Engineer: The site on this DUF4332 domain-containing protein, from unclassified Chloroflexota, mixes greasy side chains with charged ones across helices and loops. An antibody Fv has to cover the former without stranding the latter.

The target is: MDGLDRLPPRAGGSAAADVRIRALAVWPGLDRKKLARTCGDPVRVARLVERRTALPRESIIGILEGRS

The starting Fv, numbered sequentially along each chain, is: VH: QVQLVQSGGEVKKPGASVKVSCKASGYTLLKYAMSWVRQAPGQGLEWMGWIFAGAGNTNYEQKFQGRVTMTTDTSTGTAYMELRSLTSDDTAVYYCARLNFIVLDGALMLLMDVWGQGTTVTVSS VL: DIQLTQSPDSLAVSLGERATINCKSSQSFSSSSSSKDPLAWYQQKPGQPPKLLIYWASTRASGVPDRFSGSGSGTDFTLTISSLQAEDVAVYYCQQSYGTTITFGGGTKVDIK

Predicted complex (target, then binder):
């Protein structure tokens, strides 16, 4: 009955959701279905973003992870 | 140590353009957006838009769409806001502010944690 | 578009007394997936740029004195100064973000009575 403790996410979870939320905030034109399939993996998200910016992949990942 | 230093005040005639600069120091410009906010004399704060320096993406408030252009020069760490077709209604102090895209528990919030000193633009005949 | 309405427009409070500022949003932004409200408060002293005080409706920014507190949820938010000091004379603005669009309230001027 208690669904509070599901299996641990691999690339998903609250951190993965945060990556997808940040990606959509910065790049609102991203395909929602493709973004969901990344499971919030910053590298997979960066591959979607590369089509929309001239930034290097490492810089994109930095933005997605919110480091600073 | 984080600092935003803006260009000096300007006096403009109606129909002209103004371009305000905002030099960022003490942080990585590429990881933040820059917000522009203006304040007419005796009035409240009016958000104009933001630019995400690294990505180059912008979001302009509808009122300014078509009249404003925001850019960055990442090599100098400087953000710019250009407002065209000025009228006396554009007389204001213009602020740049570092804009954070923060996420908590699946919610997004935008907030301005560091502000420039302001640039007074006066539009008069 | 989101409208933020602050009340009162101005407020005079004796030193050491409580000041209460209200901010009302035309639309609730709290999603069913989160209880966090994307509402901030800024202080602008005469002749200065705004300064961040509160974010997430109730979280104090670094260096902000304990006498400042934020509360509320949904559409109704409050900034409270529990014991007004002379340096608190300022205009206070609420700010909400809806998606990536920012809206400010009209401001509340706080003076010493």
């Amino acid at each position: 009955m208690d669904g509070l403790d599901r299996l641990p996410p691999r690339a998903g979870g609250s951190a993965a959701a945060d990556v997808r939320i940040r990606a959509l905030a910065v790049w609102p034109g991203l395909d929602r279905k493709k973004l969901a399939r990344t499971c919030g993996d910053p590298v997979r998200v960066a591959r979607l973003v590369e089509r929309r910016t001239a930034l290097p992949r490492e810089s994109i990942i930095g933005i997605l992870e919110g480091r600073s | 140590q984080v600092q935003l230093v803006q260009s000096g005040g300007e006096v403009k005639k109606p129909g002209a353009s103004v371009k305000v600069s905002c030099k960022a120091s003490g942080y990585t410009l590429l990881k933040y957006a820059m917000s522009w906010v203006r304040q007419a004399p005796g009035q409240g704060l009016e958000w104009m838009g933001w630019i995400f320096a690294g990505a180059g993406n912008t979001n302009y408030e509808q009122k300014f769409q078509g009249r404003v252009t925001m850019t960055t020069d990442t090599s100098t760490g400087t953000a710019y806001m250009e407002l065209r077709s000025l009228t006396s209604d554009d007389t204001a102090v213009y602020y740049c502010a570092r804009l954070n895209f923060i996420v908590l528990d699946g919610a997004l919030m935008l907030l301005m944690d560091v502000w420039g000193q302001g640039t007074t633009v006066t539009v008069s005949s | 578009d989101i409208q933020l309405t602050q009340s009162p427009d101005s407020l005079a409070v004796s030193l050491g007394e409580r000041a209460t500022i209200n901010c009302k949003s035309s639309q609730s932004f709290s999603s069913s997936s989160s209880s966090k409200d994307p509402l901030a408060w800024y202080q602008q002293k005469p002749g200065q740029p705004p300064k961040l005080l509160i974010y997430w409706a109730s979280t104090r920014a670094s260096g902000v004195p304990d006498r400042f507190s934020g509360s509320g949820s949904g559409t109704d938010f409050t900034l409270t100064i529990s014991s007004l000091q002379a340096e608190d004379v300022a205009v206070y603005y609420c700010q909400q973000s809806y998606g990536t669009t920012i809206t400010f309230g009209g401001g509340t001027k706080v003076d010493i009575k």

Analyst: All structures and outcomes here are model predictions, not measurements.

Engineer: What comes of the first step, heavy F52L with N57L in CDR-H2?

Analyst: Predicted affinity falls. Heavy F52 rests against target V26 and I63, while heavy N57 hydrogen-bonds to the V26 backbone. Leucines offer neither the ring nor the amide, and the variant has no reliable placement. Either edit could be responsible.

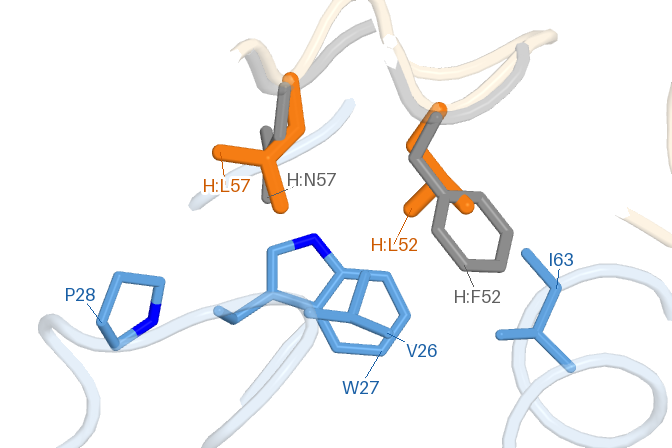
Heavy F52L and N57L overlaid on the earlier pose near target V26 and I63, with old side chains gray, new ones orange and target residues blue. Dashes in these pictures mark polar contacts in a single prediction; the discussion ignores those that don't recur across predictions.

Engineer: And heavy L30F in CDR-H1 with L108F in CDR-H3?

Analyst: That pair is less likely to bind, by the model. Heavy L30 grazes target I63, and heavy L108 lies against target A25. The rings may be too bulky, but with the pose uncertain, that is only inference.

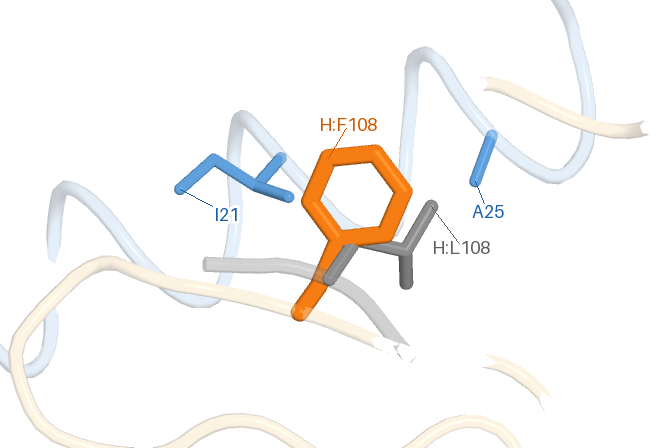
Heavy L108F overlaid on the earlier pose, with target I21 and A25.

Engineer: What about heavy F101Y and L108I, both in CDR-H3?

Analyst: Predicted affinity drops, and no dependable pose emerges. Heavy F101 covers target A25 and V26, and its backbone hydrogen-bonds to target R22. Tyrosine brings a hydroxyl toward that nonpolar patch and isoleucine reshapes its neighbour, but their effects cannot be separated.

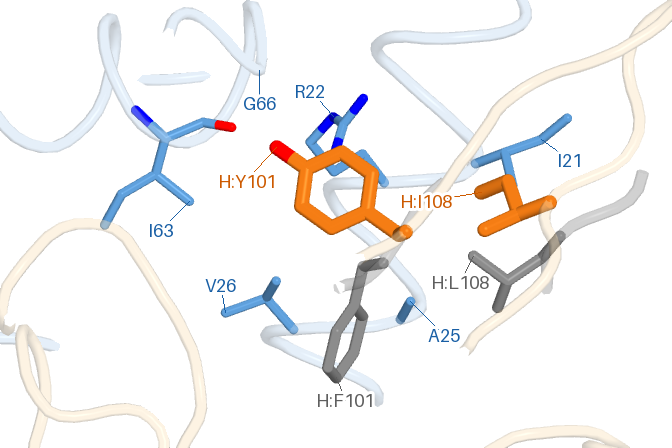
Heavy F101Y and L108I overlaid on the earlier pose, with target R22, A25 and V26.

Engineer: Suppose heavy K31R in CDR-H1 comes with L108V.

Analyst: The model makes binding less likely. Heavy K31 hydrogen-bonds to the backbone of target R67, close to that residue's own positive charge. Arginine keeps the like charges, while valine has less reach toward target A25. The new contacts are unresolved.

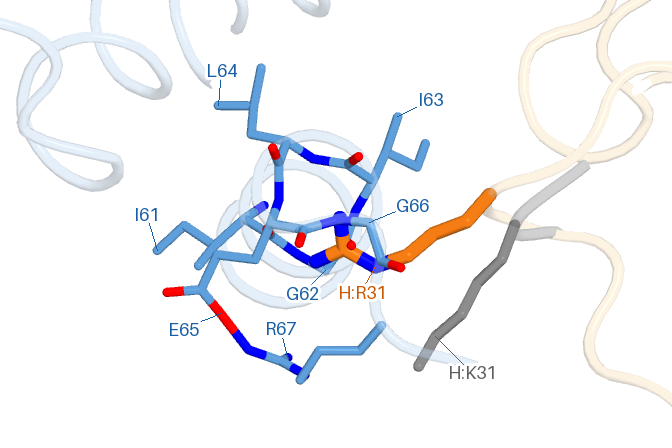
Heavy K31R overlaid on the earlier pose, with target G66 and R67.

Engineer: How does heavy F52I fare alone?

Analyst: Predicted affinity falls, and the model cannot place the variant with confidence. Isoleucine is still hydrophobic, so I infer that target V26 and I63 suit the broad, flat ring in particular.

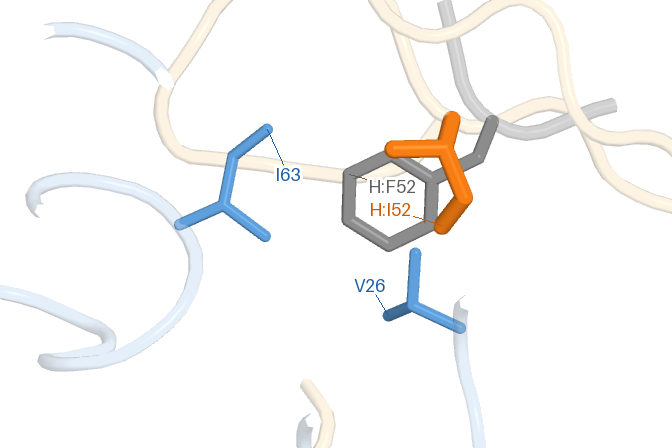
Heavy F52I with target V26 and I63.

Engineer: And heavy F52Y together with F101L?

Analyst: By the model, it is less likely to bind. Both original rings meet target V26. One gains a hydroxyl and the other becomes a smaller aliphatic group. Either could disturb that shared packing, though no clear pose shows how.

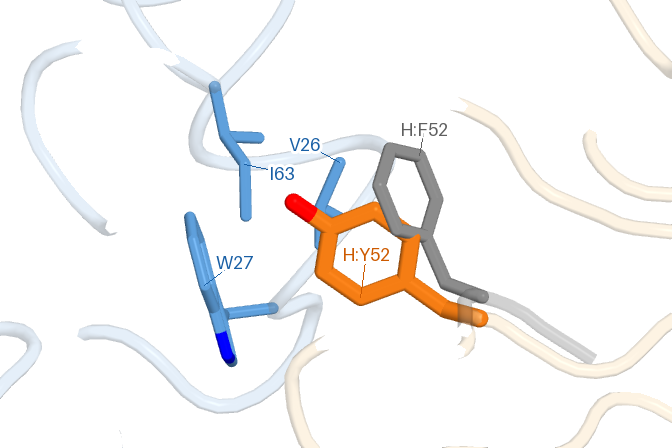
Heavy F52Y overlaid on the earlier pose, with target V26, W27 and I63.

Engineer: What happens with heavy N57I and, in CDR-H3, V103L?

Analyst: Predicted affinity goes down. Isoleucine cannot make the side-chain hydrogen bond to the target V26 backbone, and leucine adds bulk where heavy V103 meets target D18 and I21. Both are plausible costs, but the placement is uncertain.

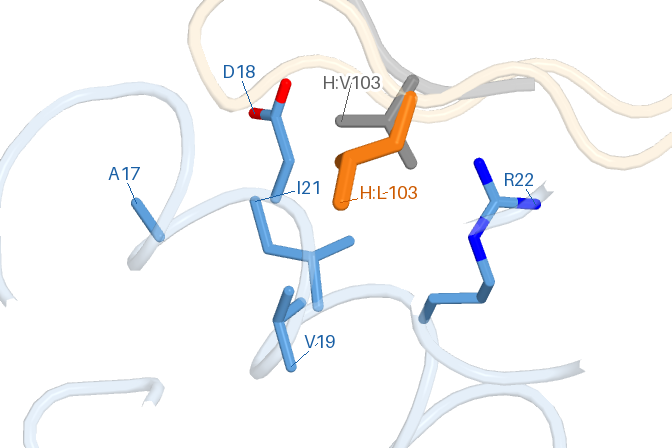
Heavy V103L overlaid on the earlier pose, with target D18 and I21.

Engineer: Take heavy F101W by itself.

Analyst: Binding becomes less likely in the model, with no settled pose. Tryptophan's larger ring may fit poorly over target A25 and V26, or displace the backbone that bonds to target R22.

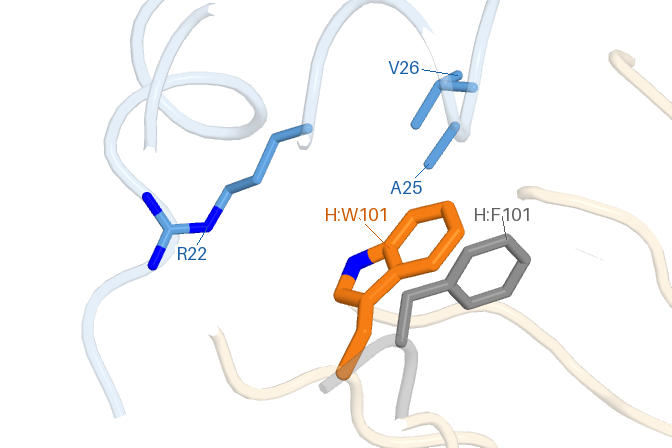
Heavy F101W with target R22, A25 and V26.

Engineer: What does heavy L108R do?

Analyst: It lowers predicted affinity and leaves the pose undefined. Leucine covers the methyl group of target A25, which offers a charged side chain no partner, so arginine probably suits this spot poorly. The starting design remains the incumbent.

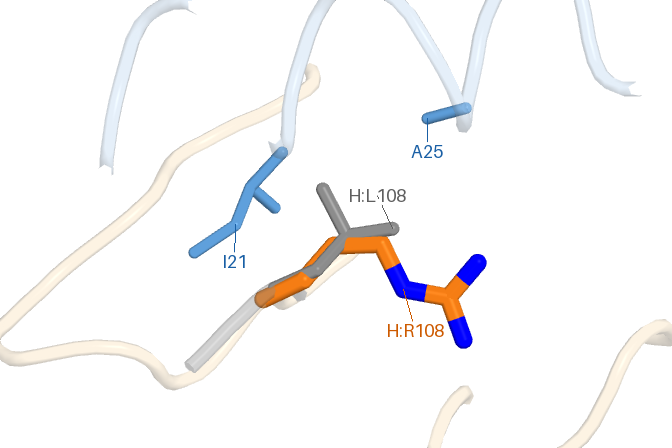
Heavy L108R overlaid on the earlier pose, with target I21 and A25.

Engineer: And heavy Y32I in CDR-H1?

Analyst: Predicted affinity is about level, so the incumbent stays. Tyrosine touches and hydrogen-bonds to target S68, whereas isoleucine makes no lasting contact. The pose shifts, parting heavy A55 from target W27 and heavy L108 from target A25. The contacts don't explain why these losses cost so little.

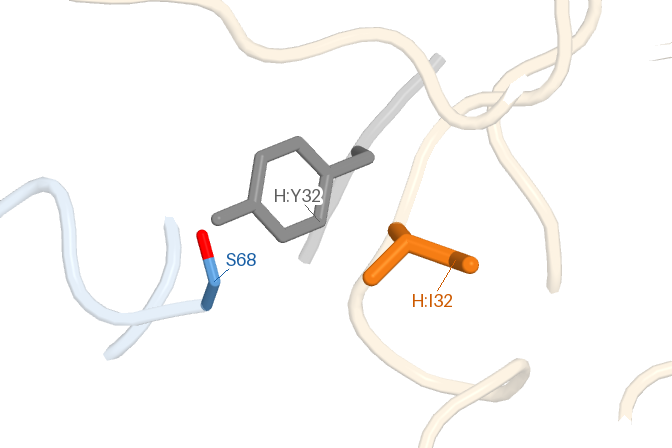
Heavy Y32I with target S68.

Engineer: What about heavy K31L, paired with L104S in CDR-H3?

Analyst: Predicted affinity rises, and both edits enter the incumbent. Heavy L31 gives up lysine's bond to the target R67 backbone and settles against target S59 and G62. Removing a positive charge beside R67 plausibly helps. Heavy 104 has no consistent contact before or after, but serine could act through the loop's shape, so the credit stays with the pair.

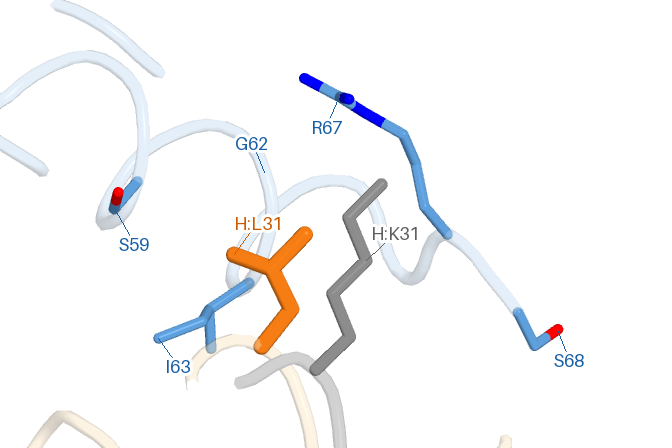
Heavy K31L with target S59, G62 and R67.

Engineer: On that new incumbent, what does heavy Y32K give?

Analyst: A design more likely to bind, by the model, and it carries forward. Tyrosine here hydrogen-bonds to the target R67 backbone and to S68. Lysine keeps only the packing against S68, in a shifted pose. The contacts don't account for the gain, though this step and Y32I both suggest that tyrosine's hydrogen bonding is dispensable.

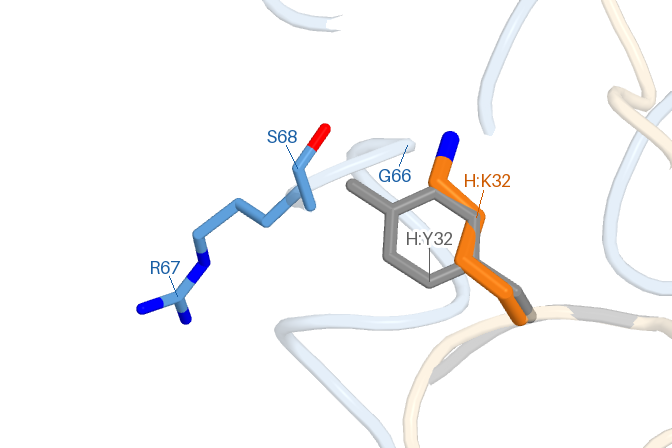
Heavy Y32K, with the old binder overlaid on the new pose, near target R67 and S68.

Engineer: Then heavy G56P in CDR-H2, with V103A?

Analyst: Predicted affinity rises sharply, and this becomes the incumbent. Proline just brushes target R52, where glycine has no stable contact. Alanine keeps valine's contact with target D18 but lets go of I21. Elsewhere, heavy L31 gains packing against target L55, and backbone hydrogen bonds form from heavy A55 to target T53 and from heavy D105 to target D18. Proline may stiffen its loop and alanine may let CDR-H3 sit closer, but neither edit is isolated.

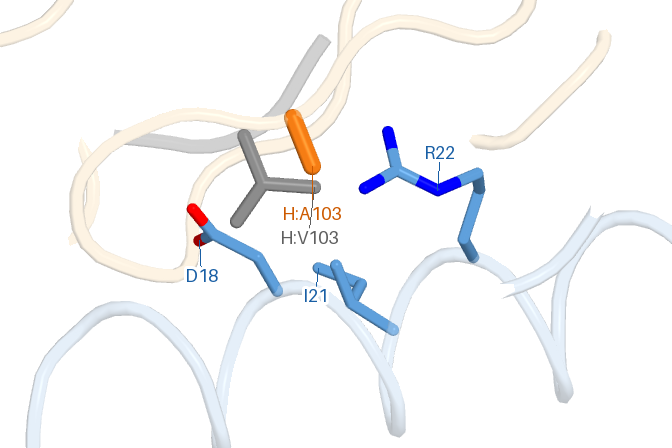
Heavy V103A with target D18, I21 and R22.

Engineer: How does heavy F52I fare in this setting, alongside S104N?

Analyst: It is far less likely to bind, by the model, and has no trustworthy pose. Heavy S104 only skims target D18, while heavy F52 still covers target V26 and I63. Since F52I alone also lowers predicted affinity, losing the ring is the likelier cause, though asparagine may contribute.

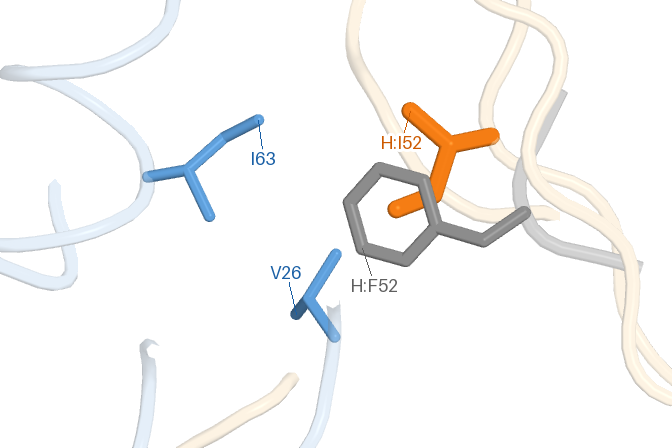
Heavy F52I with target V26 and I63.

Engineer: And heavy F52G with light S33T in CDR-L1?

Analyst: Predicted affinity falls steeply, and the placement is again uncertain. Glycine leaves no side chain for target V26 and I63, while light S33 has no persistent contact to lose. That points toward the heavy edit without isolating it.

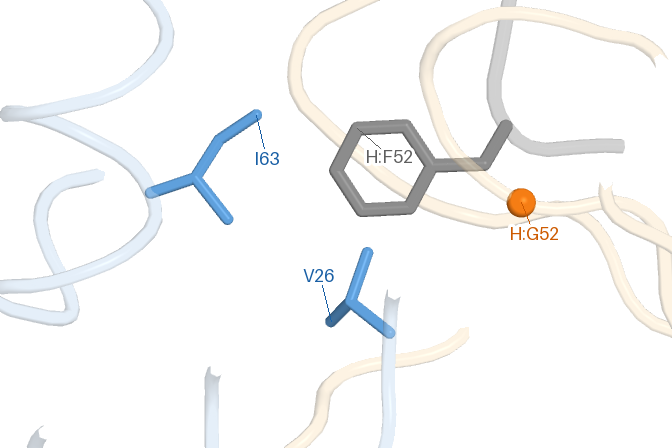
Heavy F52G with target V26 and I63.

Engineer: What about heavy A55S in CDR-H2?

Analyst: The model makes it much less likely to bind. Serine keeps alanine's packing and backbone hydrogen bond with target W27, but loses the backbone bond to target T53. The pose shifts, and heavy L31 leaves target L55. I infer that this spot has little tolerance for an added hydroxyl.

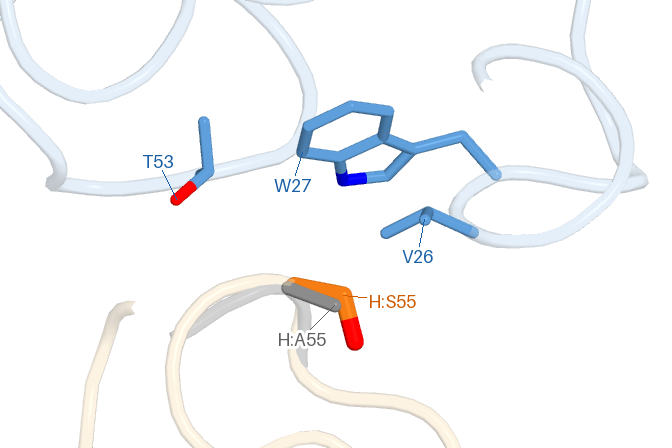
Heavy A55S with target V26, W27 and T53.

Engineer: Which design comes out best?

Analyst: The incumbent carrying heavy K31L, Y32K, G56P, V103A and L104S. Its predicted affinity is far above the start's, and its interface is modelled with confidence.

Its sequence is: VH: QVQLVQSGGEVKKPGASVKVSCKASGYTLLLKAMSWVRQAPGQGLEWMGWIFAGAPNTNYEQKFQGRVTMTTDTSTGTAYMELRSLTSDDTAVYYCARLNFIASDGALMLLMDVWGQGTTVTVSS VL: DIQLTQSPDSLAVSLGERATINCKSSQSFSSSSSSKDPLAWYQQKPGQPPKLLIYWASTRASGVPDRFSGSGSGTDFTLTISSLQAEDVAVYYCQQSYGTTITFGGGTKVDIK

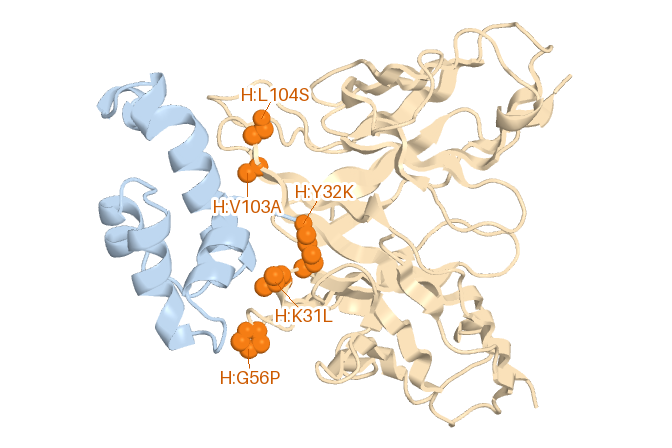
The final complex, with the target pale blue, the binder pale orange and side chains that differ from the start as orange spheres.

Engineer: So what does this target want from a binder?

Analyst: The predictions favor nonpolar cover ringed by hydrogen bonds, mostly involving backbone. Heavy F52 and F101 cover target V26, reaching I63 and A25 respectively, and both do best as phenylalanine. Heavy L108 adds aliphatic cover for target I21 and A25, with light T100 also on A25. Heavy L30 and L31 meet target L55, and heavy K32 rests on target S68.

Small residues suit the close approaches: heavy G54 and A55 by target T53, A55 also on W27, and heavy A103 on target D18. Heavy P56 is favored in combination with A103. Heavy N57 offers its amide to the target V26 backbone, while the backbones of heavy D105 and G106 bond to target D18, with D105 also engaging S14.

The predictions argue against replacing either central phenylalanine, a hydroxyl at heavy 55, or arginine at heavy 108. More tentatively, since the evidence comes from paired edits, they disfavor positive charge at heavy 31, a greasy side chain at heavy 57 and extra bulk at heavy 103.